The target was acyl carrier protein from Pseudomonadota: MSDTPIRDTVLRALGEAVPDADVGHLDPDRRLRDQLDYFDSIDFLNFVEGLHKAFNLDIPERDYPQLATLAGCIDYLQTRLAAR

The starting binder was this nanobody, numbered sequentially along its chain: QVQLVESGGGLVQAGGSLRLSCAASGFTSGRTVMHWYRQAPGKEREWVAAISLDRPRTHYADSVKGRFTISRDNAKNTVYLQMNSLKPEDTAVYYCNVEERLAEGDYEHYWGQGTQVTVSS

Computed backbone of the complex, before any changes:
Amino acid sequence: MSDTPIRDTVLRALGEAVPDADVGHLDPDRRLRDQLDYFDSIDFLNFVEGLHKAFNLDIPERDYPQLATLAGCIDYLQTRLAAR
Amino acid sequence: QVQLVESGGGLVQAGGSLRLSCAASGFTSGRTVMHWYRQAPGKEREWVAAISLDRPRTHYADSVKGRFTISRDNAKNTVYLQMNSLKPEDTAVYYCNVEERLAEGDYEHYWGQGTQVTVSS
Repeated sequence: MSDTPIRDTVLRALGEAVPDADVGHLDPDRRLRDQLDYFDSIDFLNFVEGLHKAFNLDIPERDYPQLATLAGCIDYLQTRLAAR
Repeated sequence: QVQLVESGGGLVQAGGSLRLSCAASGFTSGRTVMHWYRQAPGKEREWVAAISLDRPRTHYADSVKGRFTISRDNAKNTVYLQMNSLKPEDTAVYYCNVEERLAEGDYEHYWGQGTQVTVSS
């Protein structure tokens, strides 16, 4: 099992934004919205807020499309964190 | 069928206020999020604010935070956008949008026809 700190932190933020979500069985290449029972725009915004707090990182709205999948979230955060 | 009717737009001087309304009907069951978007001529449509109808959870775009307040009256199935301290860059057609879950992983957005807000300097 992968124990990457970024992945684990993303999953925790997702579980906090959607408390009933099964974050242990996500396909990293499928859209989060397609594989969660319910994931509306408010849930997404709460998720982004959780990422902002966990990584101390401002995530502009223009970047939101890069956060559609778990793999996308990890790649985006790896890139943003490496550049600071 | 979901129907949305916006009202409250108009011409106002910079620094002024307007209150937009979006009366909504025809929802199916389930959780619903209502949004305001805006589109200025020659620009892409920009998200402004959102409110969950099942609980008072709200979010705002950074450009309007502290100046705009989204609220709702569930008895009237109506969402409001109170716009204070208006600036010329707030000039746009404002659209009401309903985000509704139809099925597992399948979300639909319904749009109103828009209401014009014009802020003169």

Every structure and every effect on binding described here was computed by a prediction model, and none was measured at the bench.

The first variant combined R31→F in the binder's CDR1 loop with Y107→E in CDR3. The starting design, which served as the initial baseline, could not be placed reliably on the target, so neither old residue had known contacts. Predicted binding resembled that of the baseline. The variant's placement was also uncertain, and neither swap was kept.

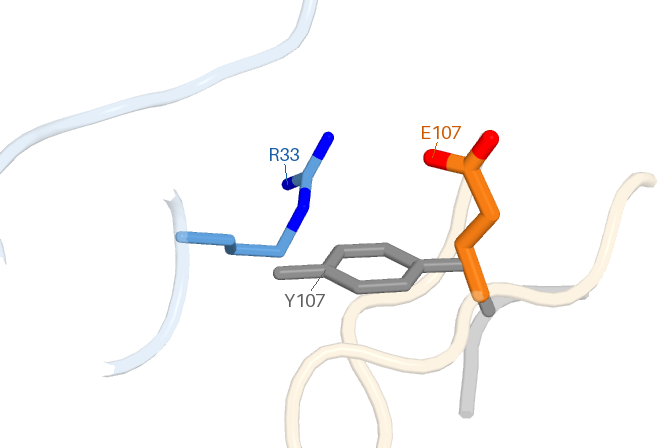
Y107→E is overlaid near target R33, with the old side chain in gray, the new one in orange and the target in blue. The close-ups each come from a single predicted structure, whose polar contacts are dashed; some don't hold up in repeat predictions, and the text doesn't count them.

R31→A, tried alone, cut the same arginine back to a methyl group. The predicted effect was that binding became neither stronger nor weaker. No dependable pose emerged, so the result said little about what R31 might do in a settled complex.

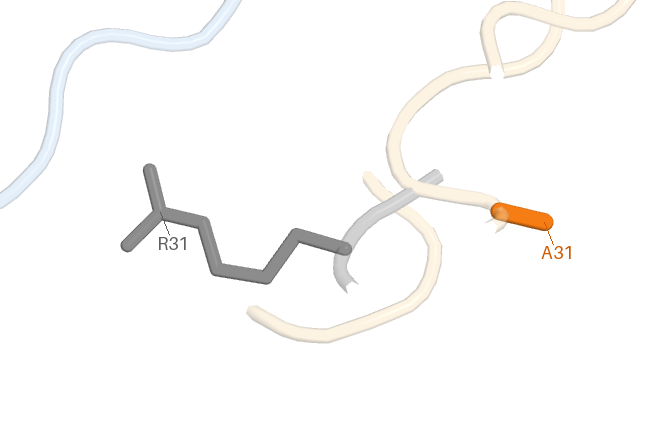
R31→A is shown in overlay, with no target residue close enough to draw.

H59→W in CDR2 and G105→H in CDR3 enlarged two residues whose partners were unknown. Relative to the baseline, the pair was predicted to disfavor complex formation. Extra bulk or the loss of glycine's flexibility could have been responsible, but there was no trustworthy pose to check.

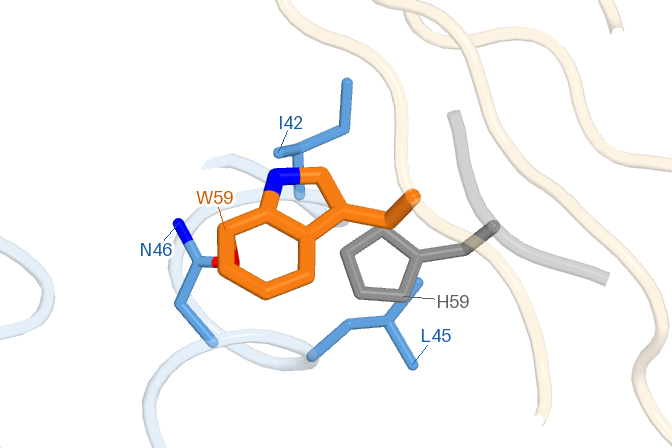
H59→W is shown with target I42, L45 and N46.

R57→N removed a positive charge from CDR2, while E99→K reversed a negative one in CDR3. Neither old residue had assignable contacts. What this variant did to modelled binding was reduce it. Its position on the target stayed unresolved, and the effects of the two swaps could not be separated.

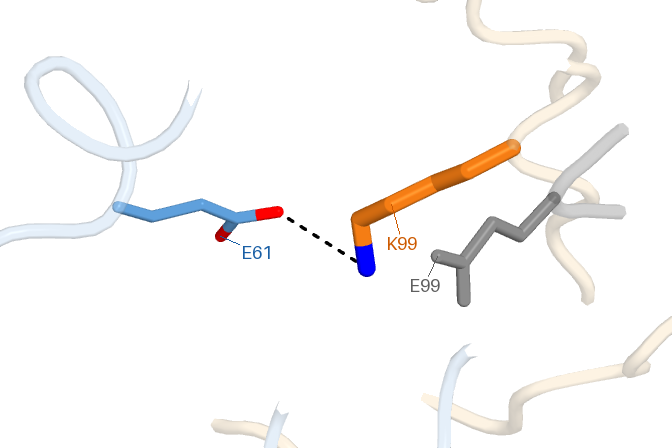
E99→K is overlaid beside target E61.

E99→S and R101→Y replaced two charged CDR3 residues, again without known partners, with neutral ones. With these swaps, affinity was expected to decrease. No reliable contacts explained why, although both variants lacking E99 had now fallen behind, hinting that the glutamate mattered.

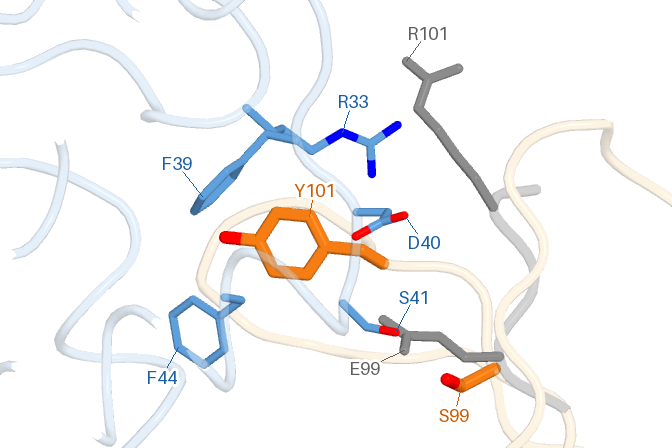
R101→Y and E99→S are overlaid among target R33, F39, D40, S41 and F44.

S52→W put a bulky indole in place of a small CDR2 serine whose surroundings were uncertain. In the model, this looked like a worse binder than the baseline. Crowding was plausible but unconfirmed without a settled pose, and the starting design remained the baseline.

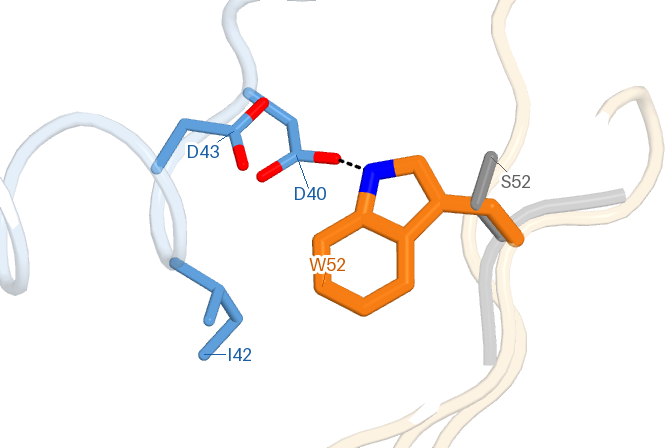
S52→W is overlaid near target D40, I42 and D43.

E104→A removed a CDR3 carboxylate that had no established partner. Predicted binding surpassed that of the baseline, and this variant became the new baseline. The binder now adopted a credible pose, with A104 lightly brushing target R33, L36 and D37. That stretch of the target carries the acidic D34 and D37, so the glutamate had probably been repelled where a small neutral residue could fit.

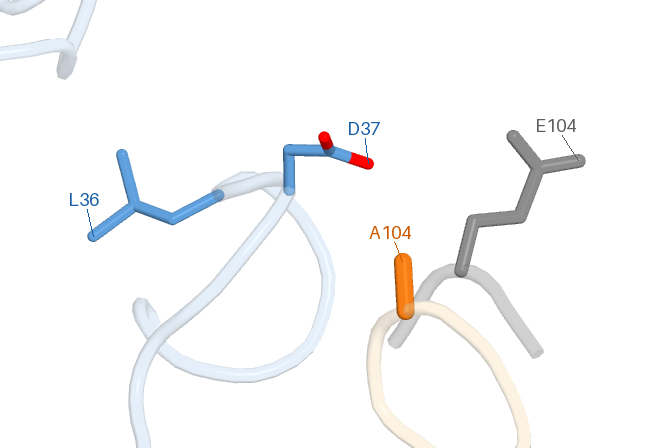
E104→A is shown beside target L36 and D37.

E99→H was made on this new background. The binder's glutamate had formed a salt bridge with target R33, rested against D40 and S41, and hydrogen-bonded to both the side chain and backbone of S41. The predicted effect was much weaker binding. The pose became uncertain again, presumably because histidine could reproduce neither the negative charge nor the paired acceptor oxygens of a carboxylate. That reading also fitted the earlier lysine and serine variants.

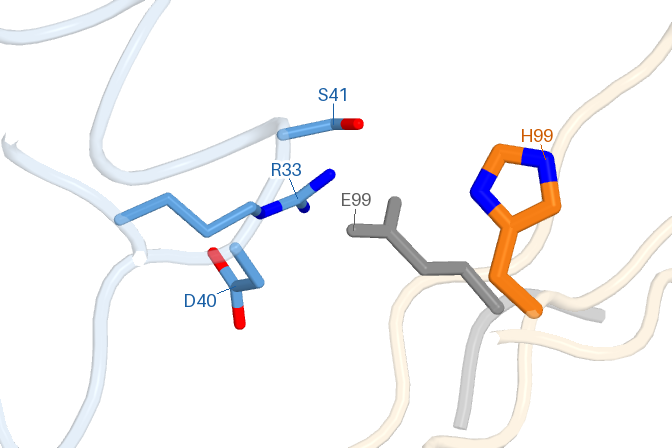
E99→H is overlaid with target R33, D40 and S41.

I51→F changed a CDR2 residue that had only grazed target I42. The swap was predicted to strongly disfavor complex formation, and no reliable pose survived. So slight a contact could hardly explain the loss, which suggested that isoleucine supported the shape of the binder's own loop.

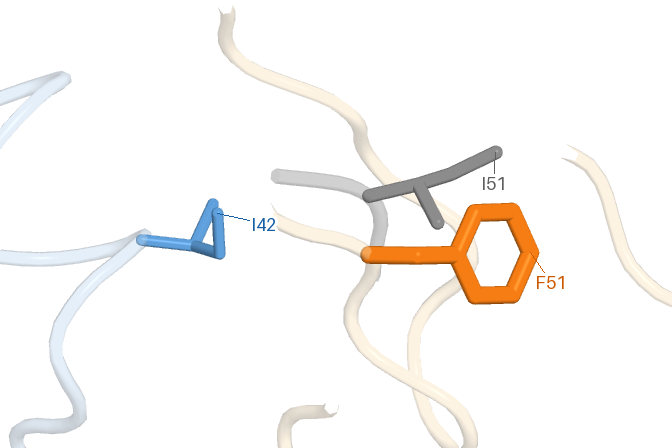
I51→F is shown with target I42.

L102→Y and H109→Y altered two CDR3 residues that had made no consistent contact with the target. Their computed effect was to reduce binding. Binder Y109 gained a hydrogen bond to target R33, and binder R101 gained one to the backbone of target L36 as well as packing against D37. Binder E99, however, stopped packing against target D40. The loop may have shifted unfavorably despite its added contacts, and both swaps were dropped.

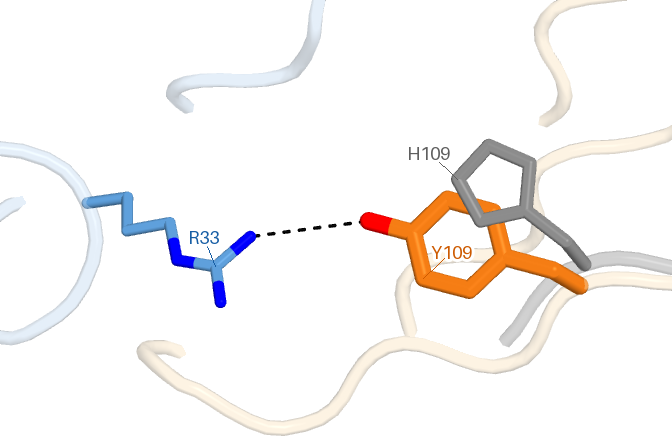
H109→Y is shown next to target R33.

A50→F in CDR2 came with Y107→L in CDR3. The alanine had just reached target I42, while the tyrosine had lain against target R33 and D40 and hydrogen-bonded to the backbone of F39. With both swaps, affinity was expected to fall sharply. The binder could no longer be placed with confidence, perhaps through crowding at position 50, loss of the tyrosine's ring and hydroxyl, or both.

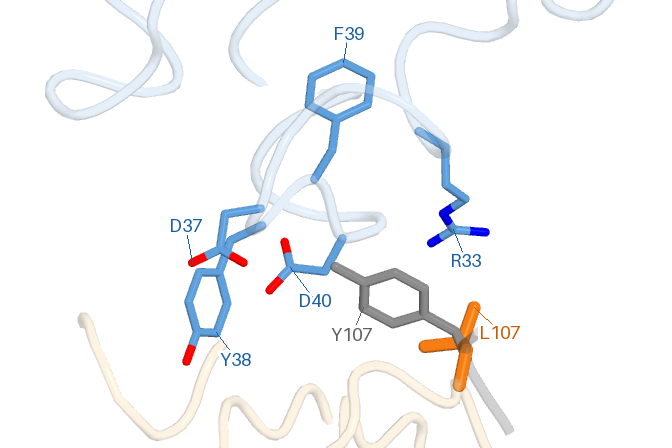
Y107→L is overlaid among target R33, D37, Y38, F39 and D40.

R101→Y was then tried alone. The binder's arginine had made a salt bridge with target D37, hydrogen-bonded to its backbone and leaned on Y38. The modelled variant looked like neither a better nor a worse binder than the baseline, and it was not kept. Tyrosine preserved the backbone bond and the packing, so the salt bridge seemed dispensable. Changes elsewhere may have compensated: binder R57 gained salt bridges with target D40 and D43, while binder R55 let go of target D40 and I42.

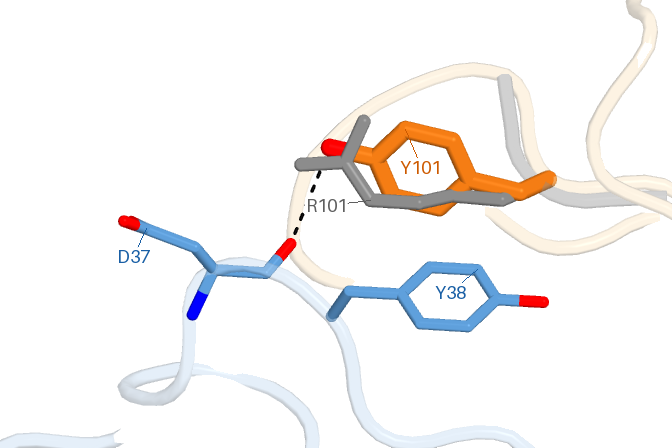
R101→Y is shown with target D37 and Y38.

R57→L was paired with R101→T. Binder R57 had rested on target I42, and binder R101 had held target D37 and Y38. Predicted binding far surpassed that of the baseline, and both swaps were carried forward. L57 still lay against target I42, a natural hydrophobic match. T101 gave up target D37, hydrogen-bonded to R33 and nestled against Y38 and D40.

Nearby, binder R31 and the backbone of L102 gained hydrogen bonds to the backbone of target Y38, and binder A104 settled against target Q35. Binder Y107 lost its contacts with target F39 and D40. The shorter threonine may have let the two backbones approach each other, but neither swap could be credited alone.

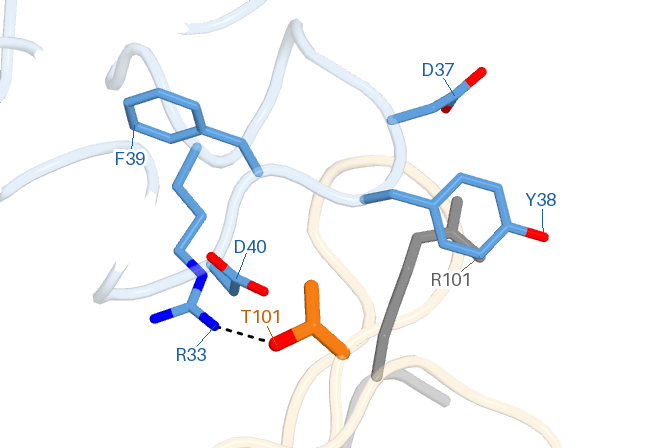
R101→T is shown among target R33, D37, Y38, F39 and D40.

G30→S in CDR1 was combined with L102→Y. The glycine had no lasting target contact, and the leucine had only its backbone bond to target Y38. The expected effect was stronger binding, and this variant became the baseline. S30 made no steady contact either, and Y102 kept the same bond. Binder R31 gained a salt bridge with target D40, although binder D54 also came near that like charge. Serine may have steadied CDR1 and so positioned R31, but the pairing left this unproven.

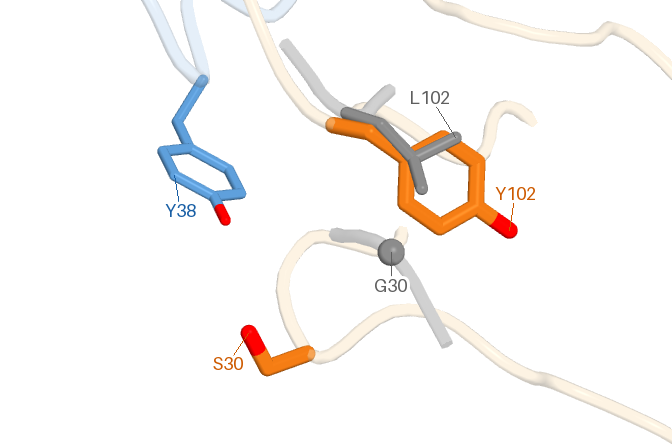
L102→Y and G30→S are shown with target Y38.

H35→Y in CDR1 came with Y102→S. The histidine had skimmed target S41, and the tyrosine had shared the backbone bond with target Y38. Together the swaps were predicted to strongly disfavor complex formation. The pose became unreliable, possibly because a larger ring crowded target S41, the partner of binder E99. Serine could in principle have kept the backbone bond, but it might also have loosened CDR3.

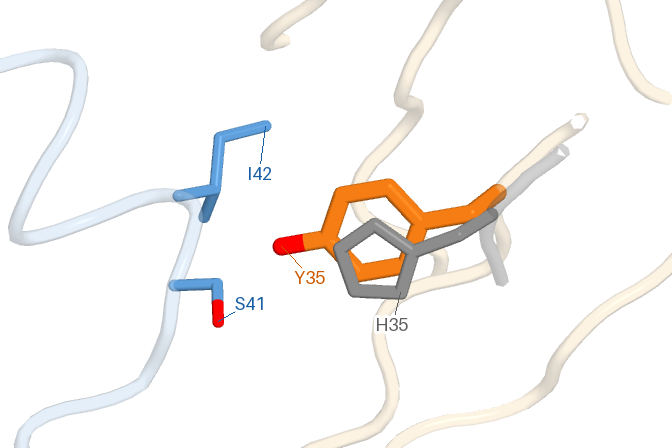
H35→Y is shown near target S41 and I42.

I51→P replaced the CDR2 isoleucine that lightly touched target I42. What it did to modelled binding was reduce it greatly. Proline made no stable target contact, binder S52 lost its packing against target I42, and framework W47 lost its packing against target E61. Moving binder D54 away from target D40 did not make up for this. Since phenylalanine had also fared badly here, isoleucine probably held its neighbors in place.

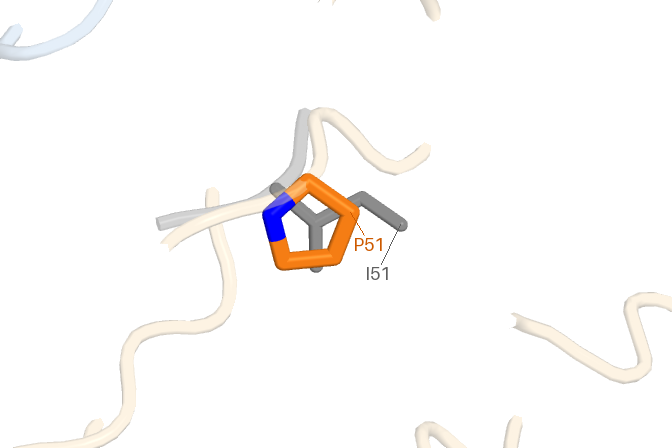
I51→P is shown with no target residue near enough to draw.

The best design overall carried G30→S, R57→L, R101→T, L102→Y and E104→A. It was predicted to bind far better than the start, with moderate confidence in its modelled interface.

Its sequence was: QVQLVESGGGLVQAGGSLRLSCAASGFTSSRTVMHWYRQAPGKEREWVAAISLDRPLTHYADSVKGRFTISRDNAKNTVYLQMNSLKPEDTAVYYCNVEETYAAGDYEHYWGQGTQVTVSS

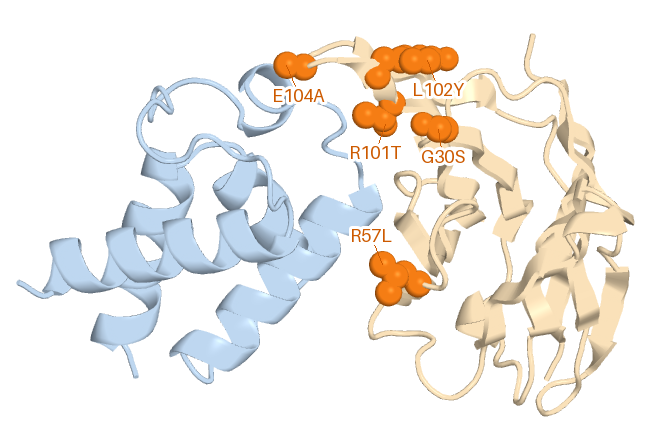
The final complex is shown with the target in pale blue, the binder in pale orange and the changed side chains as orange spheres.

Taken together, the predictions favored a binder whose CDR3 followed the target closely from R33 to S41. The clearest requirement was glutamate at binder position 99, joining target R33 to S41. Around it, the favored design had a small neutral residue at 104, a short polar threonine at 101, an aromatic Y107 against target R33, and backbone hydrogen bonds from positions 102 and 105.

Beyond CDR3, the model placed binder V33, S52 and L57 around the hydrophobic target I42, and binder W47 and H59 against target L45, with H59 also hydrogen-bonding to target N46. Binder R31 and R55 supplied positive charge opposite target D40 and D43. Most of these roles were read from the structure and were not isolated by single swaps.

The predictions argued against replacing binder E99 or I51, keeping an acid at 104, or putting a bulky ring at 52. Less certainly, because those swaps came in pairs, they also discouraged larger aromatics at binder positions 35, 50, 59 and 105.